Mutational analysis of a minibinder against a Rhodanobacteraceae OmpA family protein

Target, an OmpA family protein or one domain of it: MKLRWTKNSMLTGLILGLMACASSQTAFSTDFSIDAVFFNDGVPAKGGTLDASLVGSNESLQVLKNDADAIKSLKPPHRVKIVGHTDSKECSGKACEALSLRRAELVFNWMVANGVPTSMLLPPEGHGSHEPVASNDIPKGRARNRYVEFQVVPSTPQL

Starting binder, 63 residues: VLELYRAAMEAYRAAAETYRDALENGDPDDEETKEMLMEARFQINYYGKKIEEYRKAIEAELQ

In silico complex, binder last:
């Protein structure tokens, strides 16, 4: 093994291991990553805008621009599904599915407006609060659960 | 997709190491340590899901 646990050494090793398989990476992972963007609590309202809904709008729009470039670089057999999510406190039931869908739709429309061919995209989906990635019991965990992600879906040869 | 898979694995590993470092070297009562632990745990969960997603996409191509 492999890794030093001093604060300075985590960037020096690439060690293949079970759940800890990552190298020090700076610029290269960013060039080929498709990152989530995060939303403020309870937004967008019906008719709301993407800019007003994103946490740190300028920075998040830069993330989306990088995402768009990465998506356009995918090999043609793959398409991307844009999936919205909520935390478990900002909404309930069907309202979460509607809110998460509105988030996904805003991002989808932004991607198309910014040059992602619609042939590379599947219809956007809202998954409500069903797929948390952090604890809904604390505010910062809820903030991480208010997101839109991009799922890479292989194109199956169609009959 | 292989490049996305490799990047997700690298991100997962970095988050796991950050989590372990914060547990071992951080002050558990310090709010910045608590936030670092929660952020690292979020990234572990997120990239763990991405790793599985990308693995399935790669396997579907190889069938």

The binder has two helices. Helix 1 lies against target Phe32, Ser33 and Ile34, while helix 2 runs from target Lys140 and Arg144, along the Glu149–Val152 strand, to the loops carrying His78 and Pro154. Every structure and binding outcome described here is computed rather than measured. Residues belong to the binder unless assigned to the target. Each variant is made from the current lead, initially the starting binder.

1. The p.Ala7Leu/p.Lys50Val variant replaces Ala7 (helix 1), which grazes target Ser29, and Lys50 (helix 2), which forms a salt bridge with target Glu149 and a hydrogen bond to the target Phe150 backbone. Under these mutations, predicted affinity moves downward. No reliable binding mode emerges. Losing the lysine's polar bonds is a plausible cause, although the two mutations are not separated here.

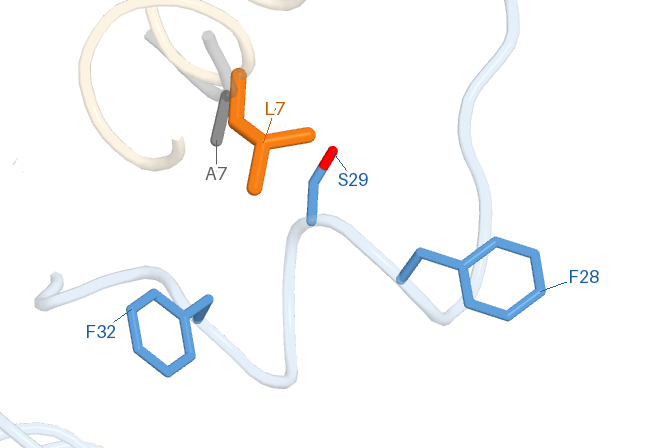
Close-up of p.Ala7Leu laid onto the earlier pose near target Phe28, Ser29 and Phe32, with the old side chain gray, the new one orange and target residues blue. The close-ups each come from a single predicted structure, whose polar contacts are dashed; the text goes by what most predictions agree on, which may be fewer bonds.

2. The p.Lys50Leu variant changes only the lysine that engages target Glu149 and Phe150. The computed call is that binding is down. Again the binder cannot be placed reliably. Leucine, like valine, has no side-chain charge or hydrogen-bond donor, suggesting that this strand needs a polar partner.

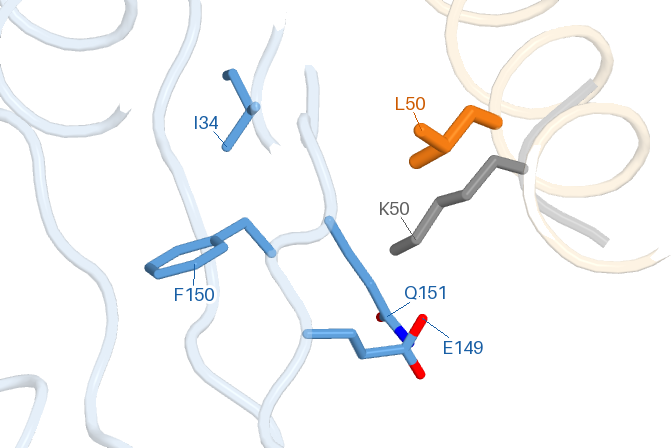
The p.Lys50Leu mutation beside target Ile34, Glu149, Phe150 and Gln151.

3. In helix 1, p.Glu10Thr/p.Asp21Asn removes two acids, which respectively brush target Ser29 and rest against target Trp5. This variant is predicted to bind about as well as the current lead and is not retained. Neither new residue holds a contact, but in a shifted pose Tyr46 hydrogen-bonds to the target Ala36 backbone. The original contacts appear dispensable.

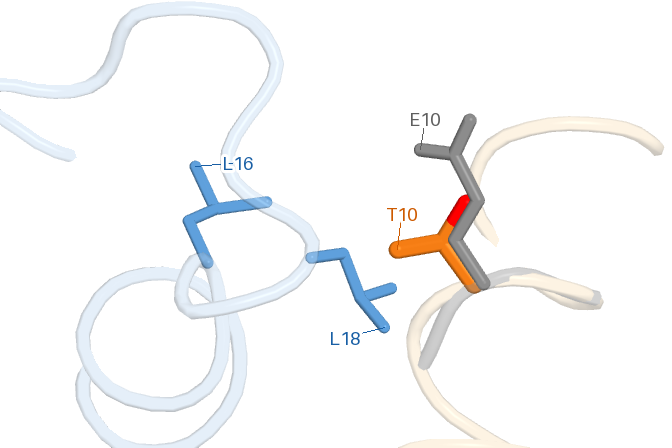
The p.Glu10Thr mutation near target Leu16 and Leu18, with the old binder laid onto the new pose.

4. The p.Val1Met/p.Met38Phe variant alters N-terminal Val1, which contacts target His78, and Met38 (helix 2), which contacts target Ile138 and Lys140. Under this pair, modelled affinity moves upward, giving a new lead. Met1 additionally reaches target Val152, Phe38 adds target Gly141 and Arg144, and Tyr47 hydrogen-bonds to target Asp35 as the pose adjusts. Broader packing by either larger side chain may explain the gain.

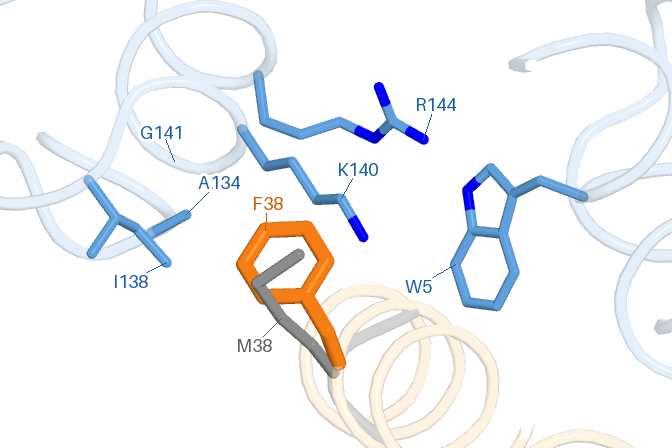
The p.Met38Phe mutation among target Ile138, Lys140, Gly141 and Arg144, with the old binder laid onto the new pose.

5. Late in helix 2, p.Ala57Val enlarges a residue that now only skims target His78, Val152 and Pro154. The prediction is that binding is sharply up, and the mutation is kept. Val57 settles against target Pro154, probably filling space that alanine leaves open. The binder also shifts, bringing Leu4 to target Leu74, Lys49 into a salt bridge with target Glu149, and Glu61 into a hydrogen bond with the target Ser155 backbone.

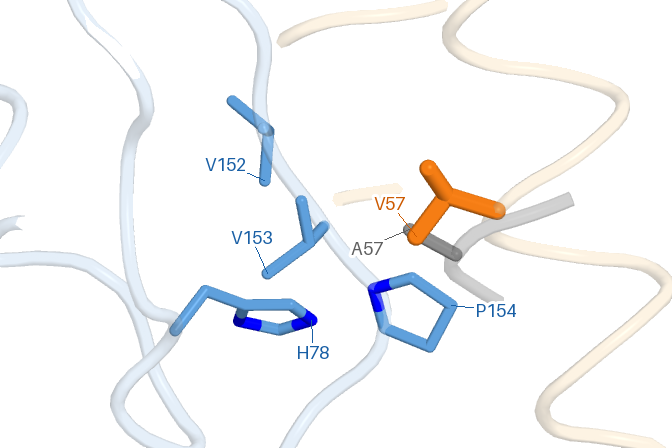
The p.Ala57Val mutation beside target His78, Val152, Val153 and Pro154.

6. The p.Glu10Trp/p.Gln43Met/p.Glu53Gln/p.Glu61Asp variant spans both helices. Glu10 grazes target Ser29, Gln43 contacts target Leu14, Glu53 lies on target Gln151 near the like-charged target Glu149, and Glu61 hydrogen-bonds to target His78 and Ser155. The variant is expected to bind far less avidly than the current lead. With no dependable pose, the loss cannot be traced to any one mutation.

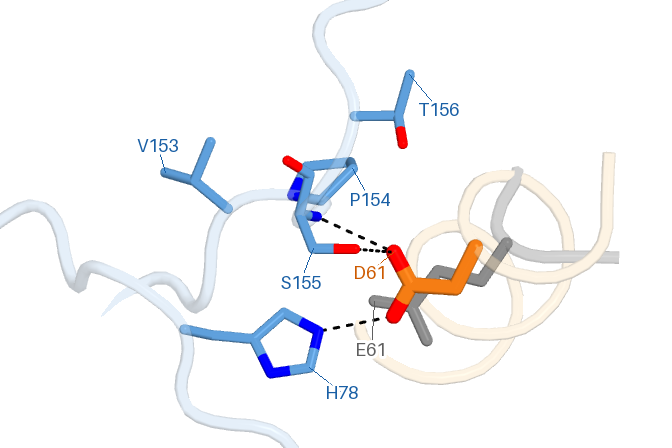
The p.Glu61Asp mutation near target His78, Pro154, Ser155 and Thr156.

7. At the end of helix 2, p.Glu61Ser replaces the acid that bonds to target His78 and Ser155 and leans on target Pro154. Under this mutation, predicted affinity falls. Ser61 only brushes target His78, and Leu4 leaves target Leu74, although Val57 gains target Val152. A short, neutral serine probably cannot sustain the carboxylate's hydrogen bonds.

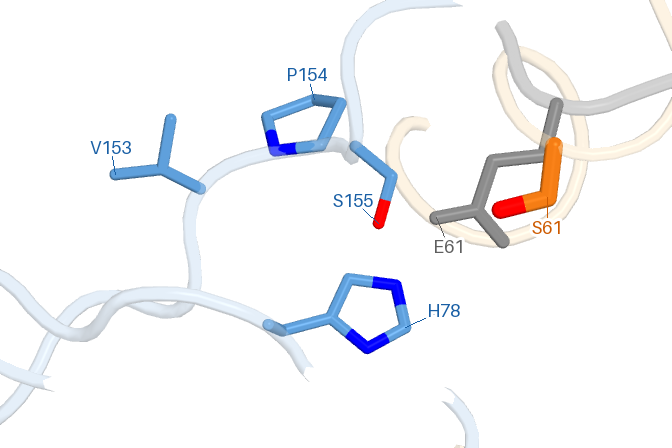
The p.Glu61Ser mutation beside target His78, Pro154 and Ser155.

8. The p.Ala7Ser/p.Glu61Asp variant changes Ala7, now in marginal contact with target Phe32, and Glu61, the partner of target His78 and Ser155. The computed call is that binding is up, and both mutations are carried forward. Ser7 hydrogen-bonds to the target Phe32 backbone, Asp61 preserves the glutamate's hydrogen bonds, and Val57 gains target Val152. Adding a bond while keeping the carboxylate plausibly helps, and Asp61 alone is unlikely to explain variant 6.

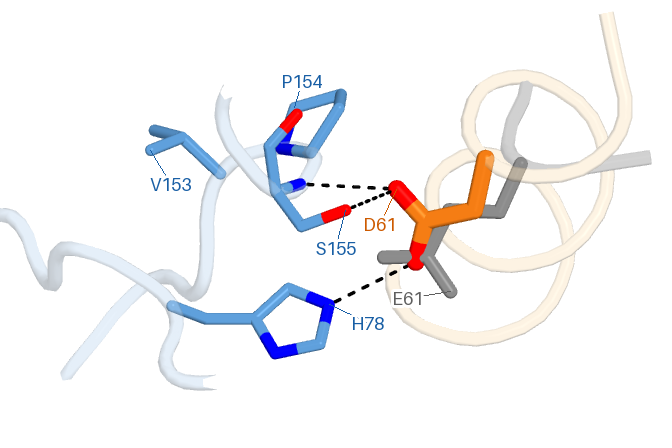
The p.Glu61Asp mutation beside target His78, Val153, Pro154 and Ser155.

9. In helix 2, p.Glu39Asp/p.Phe42Leu shortens Glu39, which pairs with target Arg144, and Phe42, which lies against target Phe38, Val133 and Arg144. This variant is predicted to bind less avidly than the current lead. Asp39 keeps the salt bridge, and Leu42 contacts target Ala134 and Arg144. However, binder Phe38 loses target Ile138 and Gly141, and Asn45 loses its bond to the target Val133 backbone, so the cost may lie in displaced neighbors.

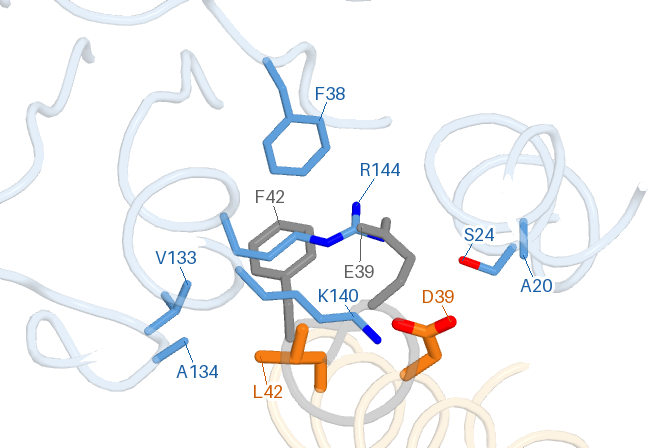
The p.Glu39Asp/p.Phe42Leu mutations near target Phe38, Val133, Ala134 and Arg144.

10. The p.Ala11Arg/p.Glu35Asp/p.Phe42Thr/p.Gln43Ala variant changes Ala11 in helix 1 and three helix 2 residues. Ala11 and Gln43 have no stable contacts, Glu35 pairs with target Lys140, and Phe42 touches target Phe38, Val133 and Arg144. Under these mutations, modelled affinity rises, and the variant becomes the current lead. Arg11 forms salt bridges with target Asp31 and Asp35 and hydrogen-bonds to target Ser33. Binder Asp35 retains target Lys140, Thr42 retains only target Arg144, and Asn45 and Tyr46 close onto target Val133. Matching the acidic loop with arginine is a likely contributor, though it is not tested alone.

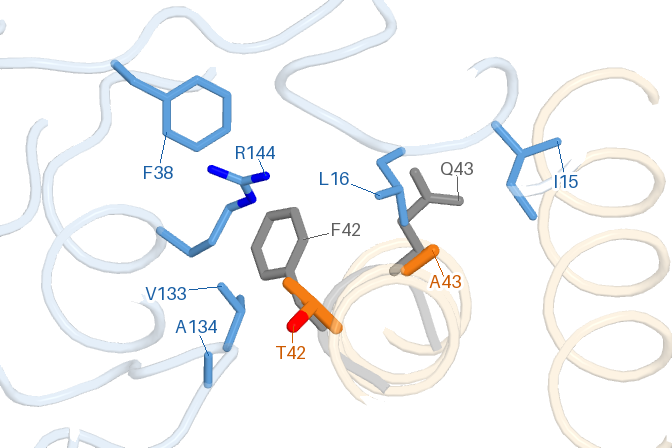
The p.Phe42Thr/p.Gln43Ala mutations near target Leu16, Phe38, Val133 and Arg144.

11. The p.Met36Lys/p.Phe38Asp/p.Tyr46Phe/p.Lys49Ile mutations all lie in helix 2. Met36 has no stable contact, Phe38 covers target Ala134, Ile138, Lys140, Gly141 and Arg144, Tyr46 contacts target Val133, and Lys49 grazes target Glu131. The prediction is that binding is down. Asp38 retains only target Ile138, Phe46 moves to target Tyr147, Lys36 and Ile49 hold no contacts, and Glu39 loses its salt bridge. Removing the broad ring at position 38 may account for much of the decline.

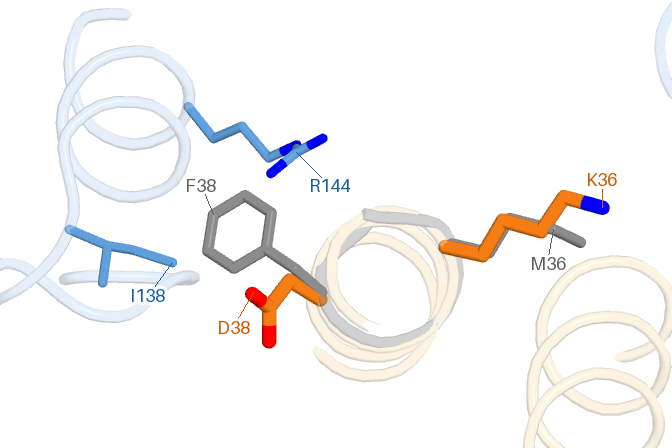
The p.Met36Lys/p.Phe38Asp mutations with target Ile138 and Arg144, the old binder laid onto the new pose.

12. The p.Ala15Asn/p.Glu39Asp variant changes Ala15 (helix 1), which has no lasting contact, and Glu39, the partner of target Arg144. It is expected to bind far less avidly than the current lead. Asn15 remains unengaged, and Asp39 pairs with both target Lys140 and Arg144, but Met1, Glu3 and Leu4 lose target His78, Phe32 and Ile34, respectively. The extra salt bridge apparently cannot offset a shift that loosens the N terminus.

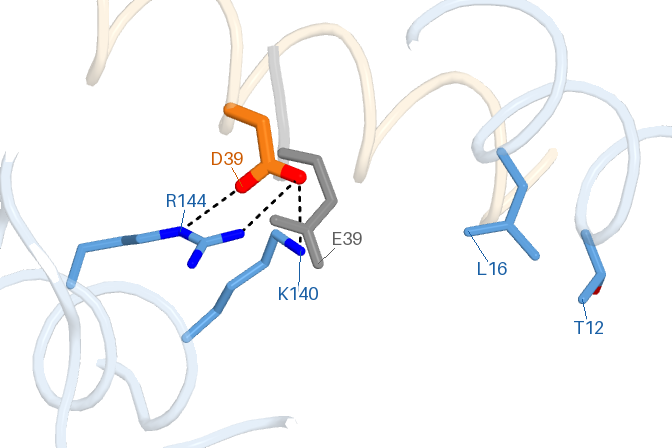
The p.Glu39Asp mutation beside target Lys140 and Arg144.

13. In helix 1, p.Ala14Phe/p.Thr18Gln replaces two residues without persistent target contacts. Under this pair, predicted affinity is essentially unmoved, and the current lead stands. Phe14 reaches target Phe28, while Gln18 finds no partner. The new aromatic contact may be too peripheral to matter.

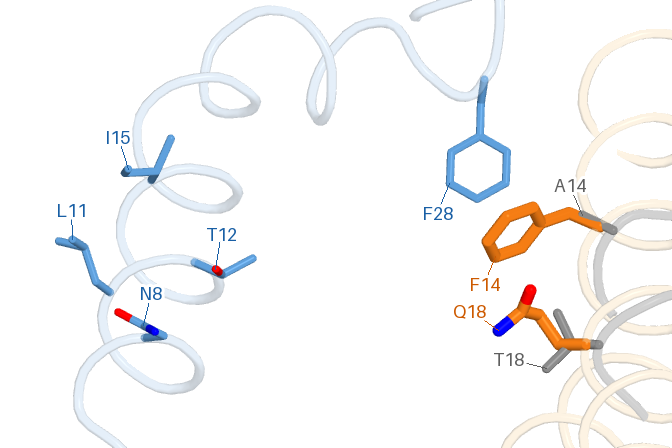
The p.Ala14Phe/p.Thr18Gln mutations near target Leu11, Ile15 and Phe28.

14. The p.Ser7Lys variant replaces the helix 1 serine that now hydrogen-bonds to target Asp31 and the target Phe32 backbone. The computed call is that binding is flat, so serine stays. Lys7 forms a salt bridge with target Asp31, apparently an even trade for the hydrogen bonds.

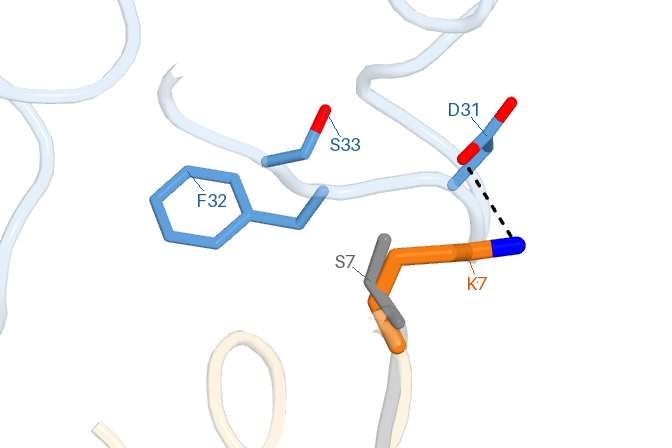
The p.Ser7Lys mutation beside target Asp31, Phe32 and Ser33.

15. In helix 2, p.Ala43Leu/p.Tyr54Ile changes Ala43, which skims target Leu16, and Tyr54, which rests on target Val152. The variant is predicted to bind about as well as the current lead and is not adopted. Leu43 gains target Ile15, whereas Ile54 disengages. Elsewhere, Met1 gains a backbone hydrogen bond with target Lys75, and Glu53 loses its bond to the target Val152 backbone. Gains and losses seem to cancel.

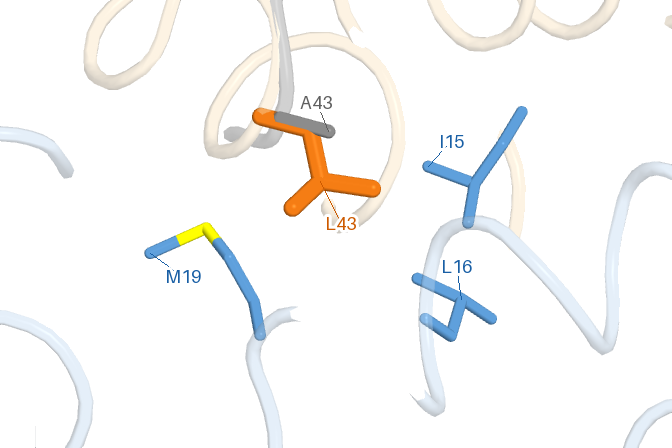
The p.Ala43Leu mutation near target Ile15, Leu16 and Met19.

16. Early in helix 2, p.Thr33Leu replaces a residue with no stable target contact. Under this mutation, modelled affinity drops steeply, and no reliable pose remains. The contacts do not explain this result, though an effect on the binder's own fold is possible.

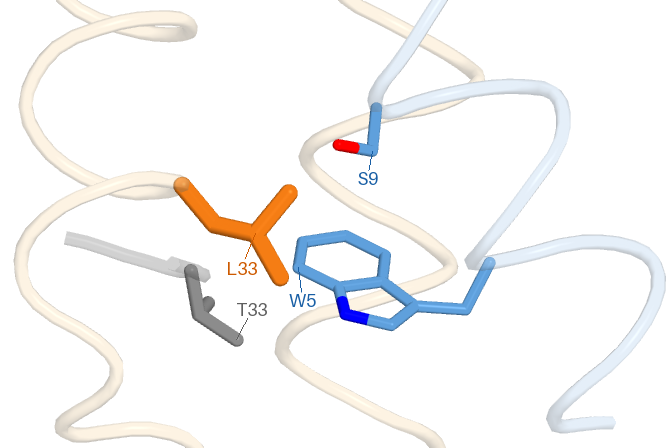
The p.Thr33Leu mutation laid onto the earlier pose, with target Trp5 and Ser9.

The best design is variant 10, which accumulates p.Val1Met/p.Ala7Ser/p.Ala11Arg/p.Glu35Asp/p.Met38Phe/p.Phe42Thr/p.Gln43Ala/p.Ala57Val/p.Glu61Asp. Its interface is confidently modelled, and its predicted binding is far better than that of the starting binder.

Final sequence: MLELYRSAMERYRAAAETYRDALENGDPDDEETKDMLFEARTAINYYGKKIEEYRKVIEADLQ

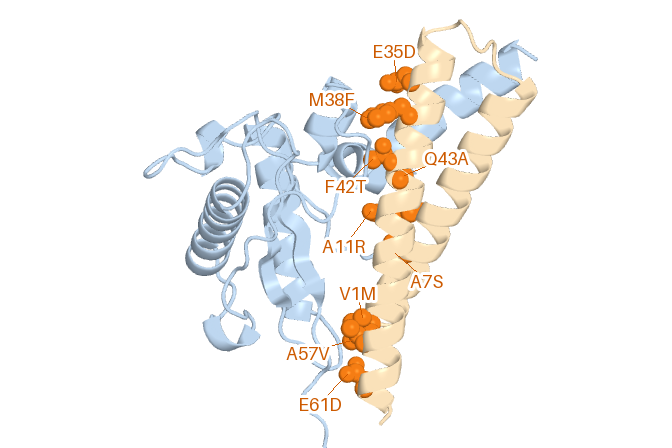
The final complex, with the target pale blue, the binder pale orange and side chains that differ from the start as orange spheres.

Against this target, the predictions favor Lys50 facing target Glu149 and the Phe150 backbone, a compact hydrophobe such as Val57 against target Pro154, and a carboxylate at position 61 for target His78 and Ser155. Single mutations support all three choices. Combined mutations suggest an aromatic residue at position 38 over the target Ile138–Arg144 surface, acids at positions 35 and 39 for target Lys140 and Arg144, and Arg11 for target Asp31 and Asp35. Hydrophobic Met1 and Leu4 seat the N terminus, while position 7 accepts serine or lysine.

The predictions disfavor aliphatic residues at position 50, serine at 61 and leucine at 33. Aspartate at 38 or 39 is also suspect, although neither is tested alone. Added hydrophobic contacts with target Ile15 or Phe28 bring no evident net gain, and the favored designs keep both helices engaged with the target.